# Reading a minibinder's interface with initiation factor IF-3

A strand leucine lies at the heart of this site on translation initiation factor IF-3 from the Patescibacteria group, touched by both helices of a 64-residue minibinder. All structures and binding effects described here are inferred by computation, not observed in experiments.

Target sequence: MAKTEQIRINHFIKAREVRVVGAEGENLGTMDSRDALKIAQEAELDLIEISPNANPPIVKIMDFGKFQYEQKKKAKIAKAKAHSTETKVVQIKVGTSEHDLGLKAKNISKWLKEGNRIKLDLFLSGRTKYMDINFLKERLNRILRLITEDYKVADEPKKSPKGLTMILEKK

Starting binder: SREERKVEKSLIEAIIIAFRRFMKLKKEGKDPELAKELKKLINELASASNELMKIIKKEEEENQ

Folding the sequences together gives this model.
């Protein structure tokens, strides 16, 4: 991400003193980076600077190819998890019919079952902007009674530029 | 002291030898009990080296 996040290995490691760990987390202690490099070389492995911002920096003794493979695999899994947790926006109005609320509630229930967050917006326009806040909250809550999946309210109804917003998540 | 640094360097050399043997046993999948004992030894050597280095650094600070 930052341009300085390239991983230093072997002779490119600048730190004089490093904390050394093995491929499976073995603690080899803190030592001069030249000694750490010798340990890696004698084992026919690489010295990899995994935590350059630690004090002292942390280096790992591991085959660099294997390290890169594991990093790519971890990134792929993390990306897949992040993608599966999306926020779905559902908008209603003060006057939205019971039929339309039912349709929207069915979608909300489906999306909650799938693990998504729901951003539920009550859109206010014209005179509805000036209505009592407790009335508006009740109009927003109408759809909640129609949701068939268990949920929790992550964010209680709050004013937003477009009206009222609340956040629902899977329980 | 100079002698303490020589001992610390000897501990590092022992770690190098033990780690190389340990990784070879792991790679070959041989002698899991020896590999376990080598891992113990490496941890003990690392601990000793770190403690000695703390002593050396403290002494250098006191002599300044």
């Amino acid at each position: 991400m930052a341009k300085t996040e390239q991983i230093r290995i072997n002779h490119f490691i600048k730190a004089r003193e490093v904390r050394v760990v093995g491929a499976e987390g073995e603690n080899l202690g803190t030592m001069d980076s030249r000694d750490a490099l010798k340990i890696a070389q004698e084992a026919e492995l690489d010295l990899i600077e995994i935590s350059p911002n630690a004090n002292p920096p942390i280096v790992k003794i591991m085959d660099f190819g294997k390290f890169q493979y594991e990093q790519k695999k971890k990134a792929k899994i993390a990306k897949a998890k992040a993608h599966s947790t999306e926020t779905k926006v559902v908008q209603i109005k003060v006057g939205t019919s019971e039929h339309d609320l039912g349709l929207k509630a069915k979608n909300i229930s489906k999306w909650l079952k799938e693990g998504n967050r729901i951003k539920l917006d009550l859109f206010l326009s014209g005179r509805t902007k000036y209505m009592d806040i407790n009335f508006l909250k009740e109009r927003l809550n109408r759809i909640l009674r129609l949701i068939t999946e268990d949920y929790k309210v992550a964010d209680e109804p709050k004013k937003s530029p477009k009206g009222l917003t609340m956040i629902l998540e899977k329980k | 002291s100079r002698e303490e640094r020589k001992v610390e360097k000897s501990l590092i050399e022992a770690i190098i030898i033990a780690f190389r043997r340990f990784m070879k046993l792991k790679k070959e999948g041989k002698d899991p009990e020896l590999a376990k004992e080598l891992k113990k030894l490496i941890n003990e050597l690392a601990s000793a080296s770190n403690e000695l280095m703390k002593i050396i650094k403290k002494e250098e600070e006191e002599n300044q």

That leucine, Leu28, forms a nonpolar patch with the target's Ile39, Ala43 and Ile61, covered by Phe19 of the binder's first helix. The same helix meets the target's helical Lys38 and Glu42 and its acidic loop, which carries Glu24 and Glu26. The binder's second helix follows the target strand from Leu28 to Thr30. Each design is compared with the best so far, called the working design.

## The strand and the nonpolar patch

The K39R and N50D design looks, in the predictions, like neither a better nor a worse binder than the start. On the second helix, Arg39 still rests against target Glu26 and adds a salt bridge to target Glu24, while Asp50 keeps asparagine's hydrogen bond to the backbone of target Thr30. The new bridge brings no evident benefit, and neither replacement is kept.

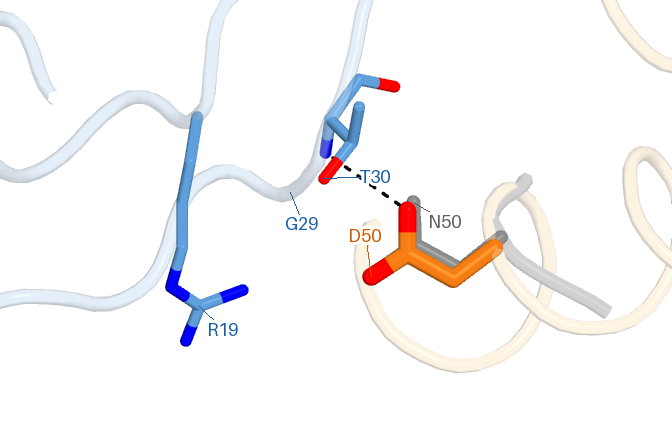
N50D beside target Arg19, Gly29 and Thr30, with the old side chain gray, the new one orange and target residues blue. Here and below, any dashes link polar atoms that lie close in one sampled model; only those that persist from model to model count as bonds in the text.

For F19V with R20L, predicted affinity is sharply down. Binder Phe19 had covered the nonpolar patch, and Arg20 had paired with target Glu42. Valine has less reach and leucine has no charge, so either could explain why no reliable bound arrangement emerges.

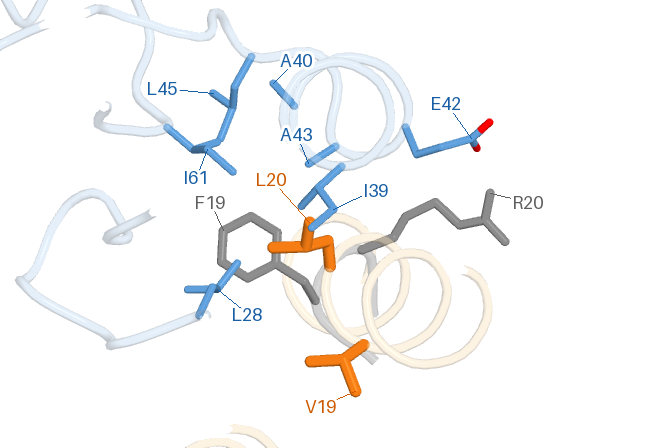
F19V and R20L laid onto the earlier pose, near target Leu28, Ile39, Glu42 and Ile61.

If I16Y and A46N go ahead, the working design is expected to remain much the better binder. Binder Ile16 had fitted against target Lys38, Ile39 and Glu42, and Ala46, on the second helix, against target Leu28. Both replacements add bulk and polarity where space may be tight, and the binder cannot be placed with confidence.

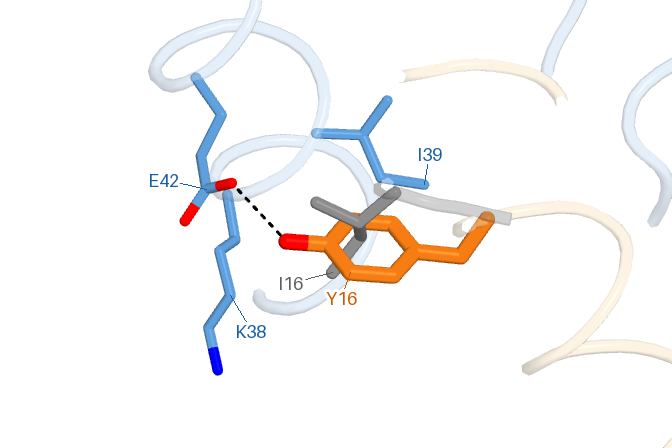
I16Y beside target Lys38, Ile39 and Glu42.

All told, the F19V and M23Y design is predicted to bind more weakly. Val19 retains target Leu28 and Ile39 but loses Ala43 and Ile61. One turn along the binder helix, Tyr23 reaches those abandoned residues while keeping methionine's contact with target Leu45. The pose shifts, however, and binder Glu13 loses its salt bridge to target Lys38. Covering the patch from another position seems an imperfect substitute.

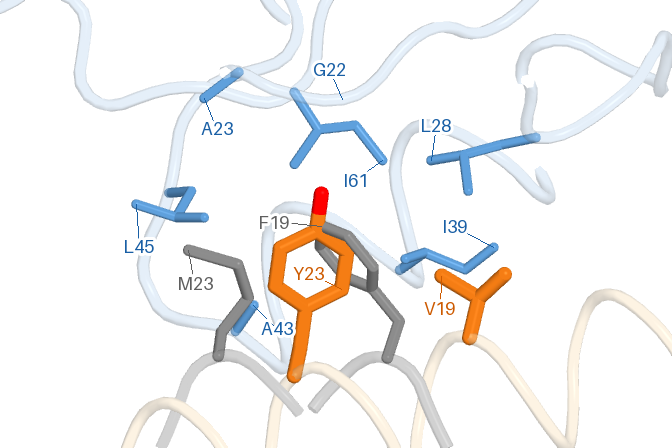
F19V and M23Y among target Leu28, Ile39, Ala43, Leu45 and Ile61.

## The acidic loop and the flanking contacts

The K26Y and A46Y design is modelled as a far worse binder than the working design. Tyrosine cannot reproduce the salt bridge from Lys26, late in the first helix, to target Glu24, and a ring in place of Ala46 probably crowds target Leu28. No dependable pose is available to separate these effects.

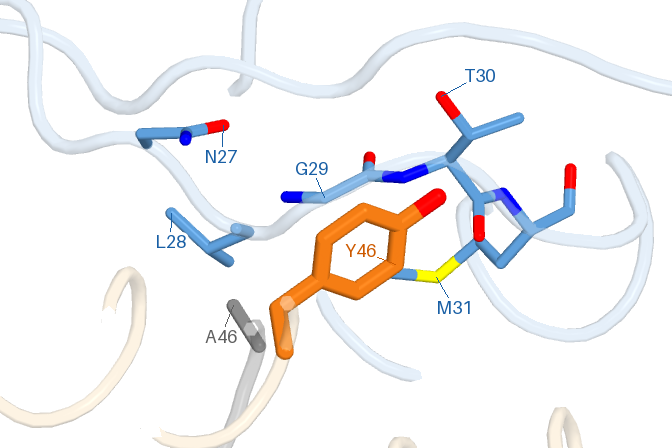
A46Y laid onto the earlier pose, along target Asn27 to Met31.

With I16L and K26R, predicted affinity falls steeply. Leucine preserves the nonpolar character that Ile16 presents to the target helix, and arginine preserves the charge facing target Glu24, yet the design finds no convincing placement. Side-chain shape may matter, but the contacts do not explain the loss.

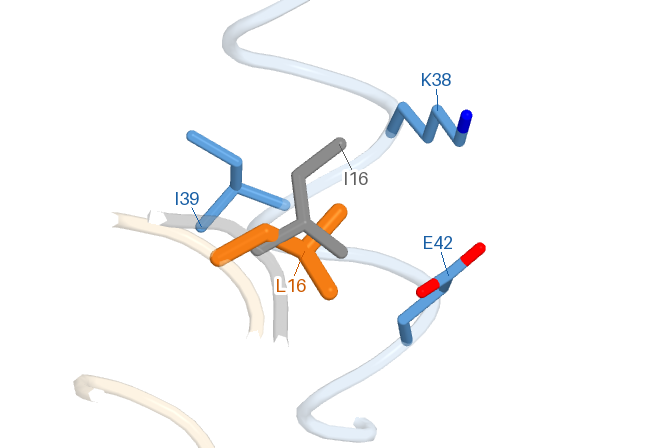
I16L beside target Lys38, Ile39 and Glu42.

If E13L and K26D are made, the working design is predicted to stay far ahead as a binder. Leucine removes Glu13's pairing with target Lys38, while aspartate puts a negative charge where Lys26 had attracted target Glu24. The resulting pose is uncertain, plausibly because the first helix loses charge pairing at both ends of its binding face.

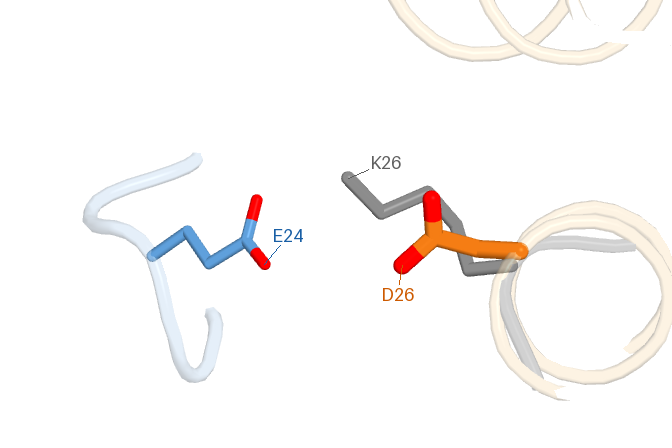
K26D laid onto the earlier pose, opposite target Glu24.

Overall, the F22L and K26Q design is computed to bind about as well as the working design. Binder Phe22 had lain against target Glu26, which Leu22 only grazes, and Gln26 exchanges the salt bridge to target Glu24 for a hydrogen bond. Binder Lys39 now bridges to that glutamate, perhaps compensating. The starting sequence remains the working design.

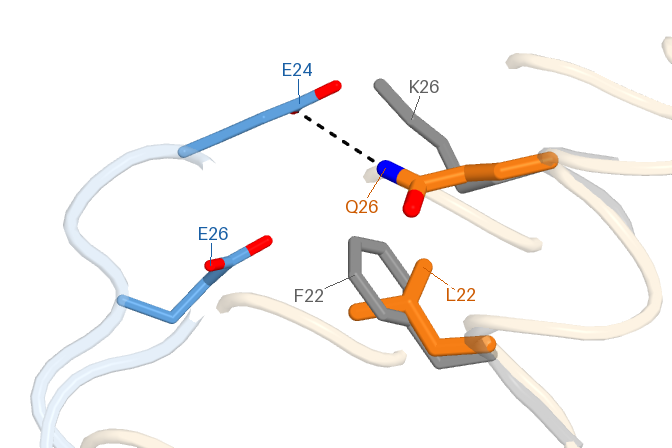
F22L and K26Q beside target Glu24 and Glu26.

The F22Y and E44I design looks like a better binder in the predictions. Tyr22 keeps the ring against target Glu26 and adds a hydrogen bond to it, as a hydroxyl beside a carboxylate readily can. Binder position 44, on the second helix, makes no lasting target contact as glutamate or isoleucine. Tyrosine thus offers the more visible explanation, though its effect is not isolated. Both replacements enter the working design.

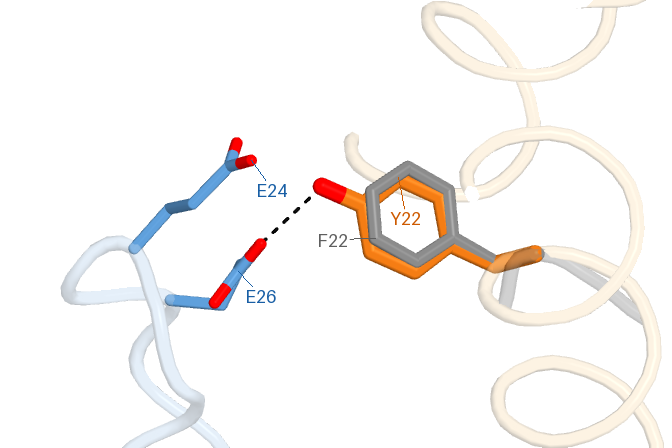
F22Y beside target Glu24 and Glu26.

For K26L with A46I, computed affinity drops a long way. Leucine offers target Glu24 neither charge nor a hydrogen bond, and branched isoleucine needs more room against target Leu28 than alanine does. These remain inferences, since the design has no trustworthy pose.

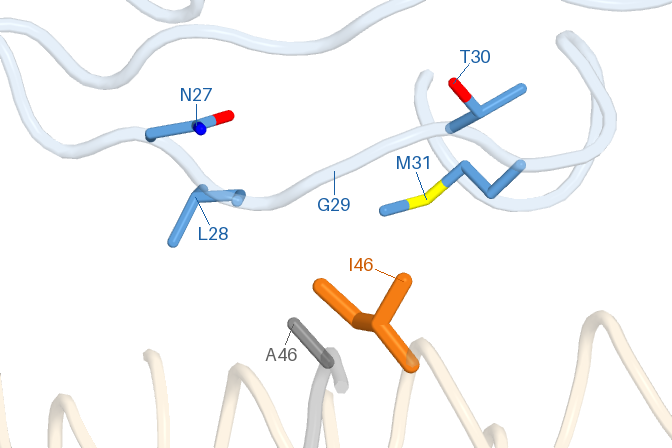
A46I along target Asn27 to Met31.

Should Y22F and K39N go ahead, the working design is expected to be the better binder by a wide margin. Phe22 still lies against target Glu26 but cannot hydrogen-bond to it, and the short Asn39 scarcely reaches that glutamate, on which Lys39 had rested. Together they appear to loosen the hold of both helices on the loop.

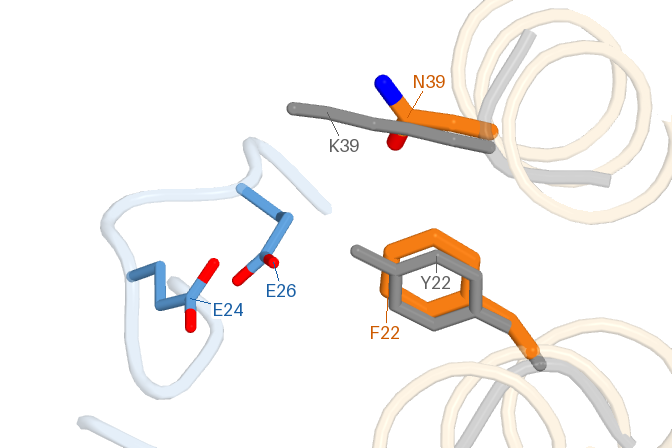
Y22F and K39N beside target Glu24 and Glu26.

## Packing along the target's helix and strand

All told, the E13Q and A46V design is predicted to bind far more weakly. Neutral Gln13 gives up the salt bridge and hardly meets target Lys38. Val46 touches target Asn27 as well as Leu28, but binder Ile16 loses target Lys38 and Glu42, and binder Phe19 loses target Ala43. Valine may wedge the proteins apart, or the missing bridge may release the first helix.

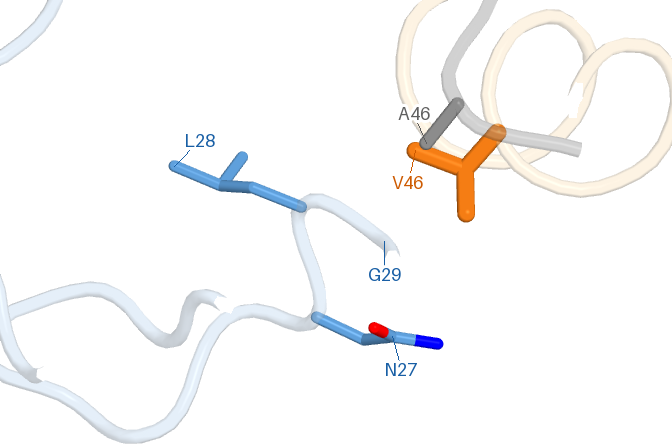
A46V against target Asn27, Leu28 and Gly29.

The I12V and F19Y design looks, as modelled, like a worse binder. On the first helix, Val12 keeps isoleucine's contacts with target Met31 and Asp35. Tyr19 still covers the patch, adding contact with target Gly22 and a hydrogen bond to the backbone of target Ala23, while binder Met23 loses target Leu45. Accommodating the hydroxyl may cost more than its bond returns, though the smaller valine could also contribute.

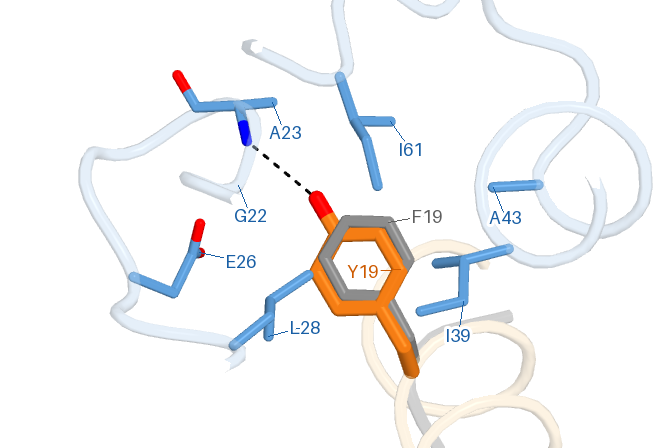
F19Y among target Gly22, Ala23, Leu28, Ile39, Ala43 and Ile61.

With I12R and Y22F, predicted affinity is heavily reduced. A long, charged arginine replaces the isoleucine lying on target Met31 and Asp35, and phenylalanine removes the hydroxyl facing target Glu26. Arginine could in principle pair with that aspartate, but no well-defined complex emerges.

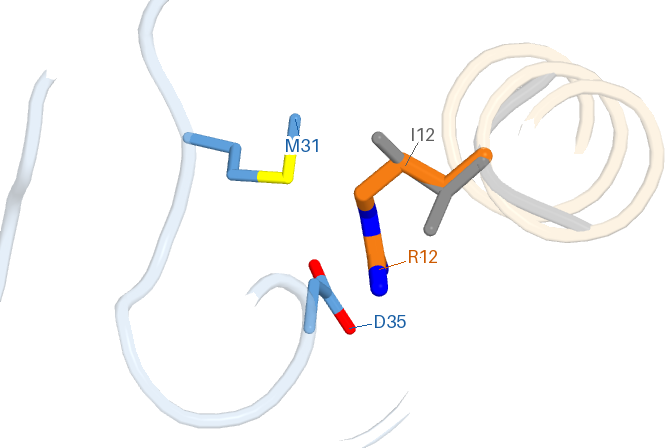
I12R laid onto the earlier pose, near target Met31 and Asp35.

If R20K and A46G go ahead, the working design is predicted to be outperformed as a binder. Lys20 preserves arginine's packing and salt bridge with target Glu42. Gly46 gives up alanine's packing on target Leu28 and only brushes the strand, yet binder Lys39, Asn43 and Ser49 gain hydrogen bonds to the target backbone at Glu24, Asn27 and Thr30, respectively. Removing the methyl group plausibly lets the second helix settle closer, although lysine may contribute too. Both replacements are carried forward.

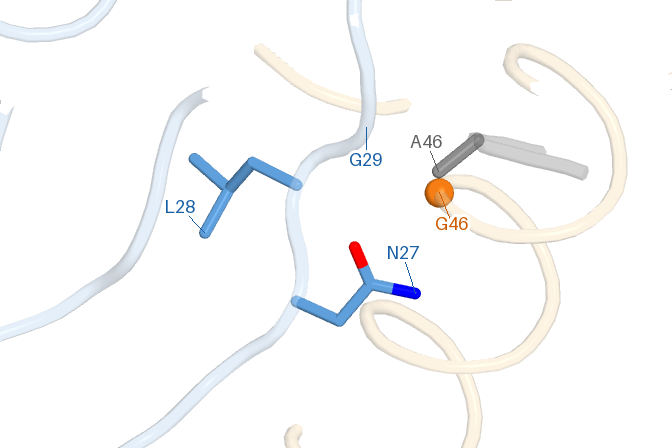
A46G beside target Asn27, Leu28 and Gly29.

## The polar rim

Taken together, K26E and N43F are predicted to weaken binding greatly. Binder Glu26 makes no stable target contact, consistent with repulsion from target Glu24, the lysine's former partner. Binder Phe43 leans on target Asn27 but cannot supply asparagine's hydrogen bond to its backbone. The bonds from binder Lys39 and Ser49 to the target backbone also disappear.

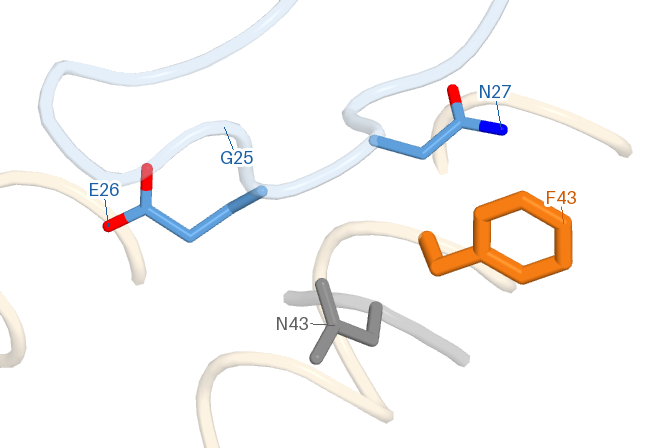
N43F beside target Gly25, Glu26 and Asn27.

The N43D and K57Q design looks like a much worse binder in the predictions. Gln57, late in the second helix, loses lysine's salt bridge to target Glu17. The binder adopts a different pose, with Asp43 bonding to target Asn53 instead of the backbone of Asn27. Aspartate lacks asparagine's side-chain hydrogen-bond donor, which may help explain the move.

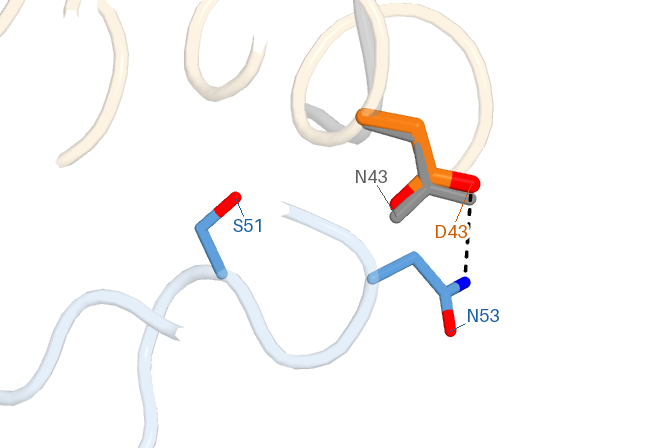
N43D near target Ser51 and Asn53, with the old binder laid onto the new pose.

For K26H with K57H, predicted affinity is essentially level. The lysines' salt bridges give way to His26 resting on target Glu24 and His57 hydrogen-bonding to target Glu17, while binder Met53 gains contact with target Thr30. These contacts apparently suffice in place of the charge pairs, and the working design stays as it is.

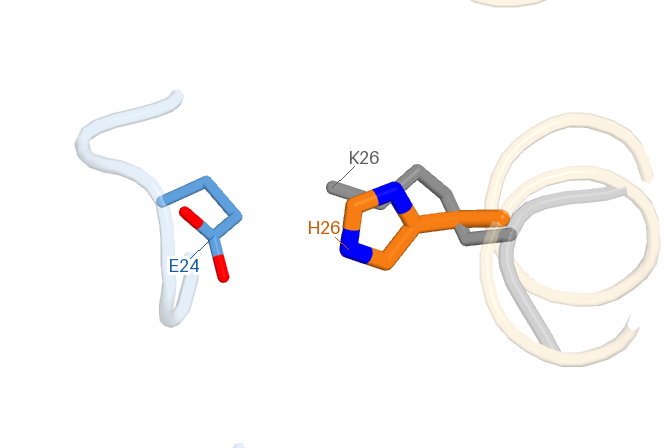
K26H beside target Glu24.

## The whole interface

The best design overall carries R20K, F22Y, E44I and A46G. It is predicted to bind far better than the start, and its interface is modelled with confidence.

Final binder: SREERKVEKSLIEAIIIAFKRYMKLKKEGKDPELAKELKKLINILGSASNELMKIIKKEEEENQ

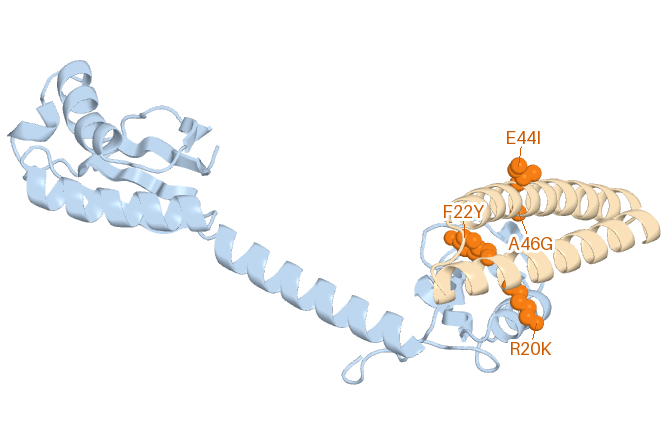
The final complex, with the target pale blue, the binder pale orange and the side chains that differ from the start as orange spheres.

The predictions favor a nonpolar stripe on the binder's first helix: Phe19 over the target's Leu28 patch, supported by Ile12, Ile15, Ile16 and Met23. Beside it, they favor an acid at binder position 13 for target Lys38, a base at 20 for target Glu42, and tyrosine at 22 to pack against and hydrogen-bond to target Glu26.

On the second helix, they favor glycine at 46, with Ile42 on target Leu28 and with Lys39, Asn43, Ser47, Ser49 and Asn50 hydrogen-bonding along the target's loop and strand. Lysines at binder positions 26 and 57 suit target Glu24 and Glu17, although designs with histidine at both, or glutamine at 26, hold level.

Because the replacements come in pairs, individual blame is tentative. The most consistent warning is against anything larger than alanine at binder position 46. The predictions also discourage an acid at 26, charge at 12, and giving up the binder's Glu13, Ile16, Phe19 or Asn43. They favor a close fit to the target strand, with nonpolar side chains over the patch and polar partners around it.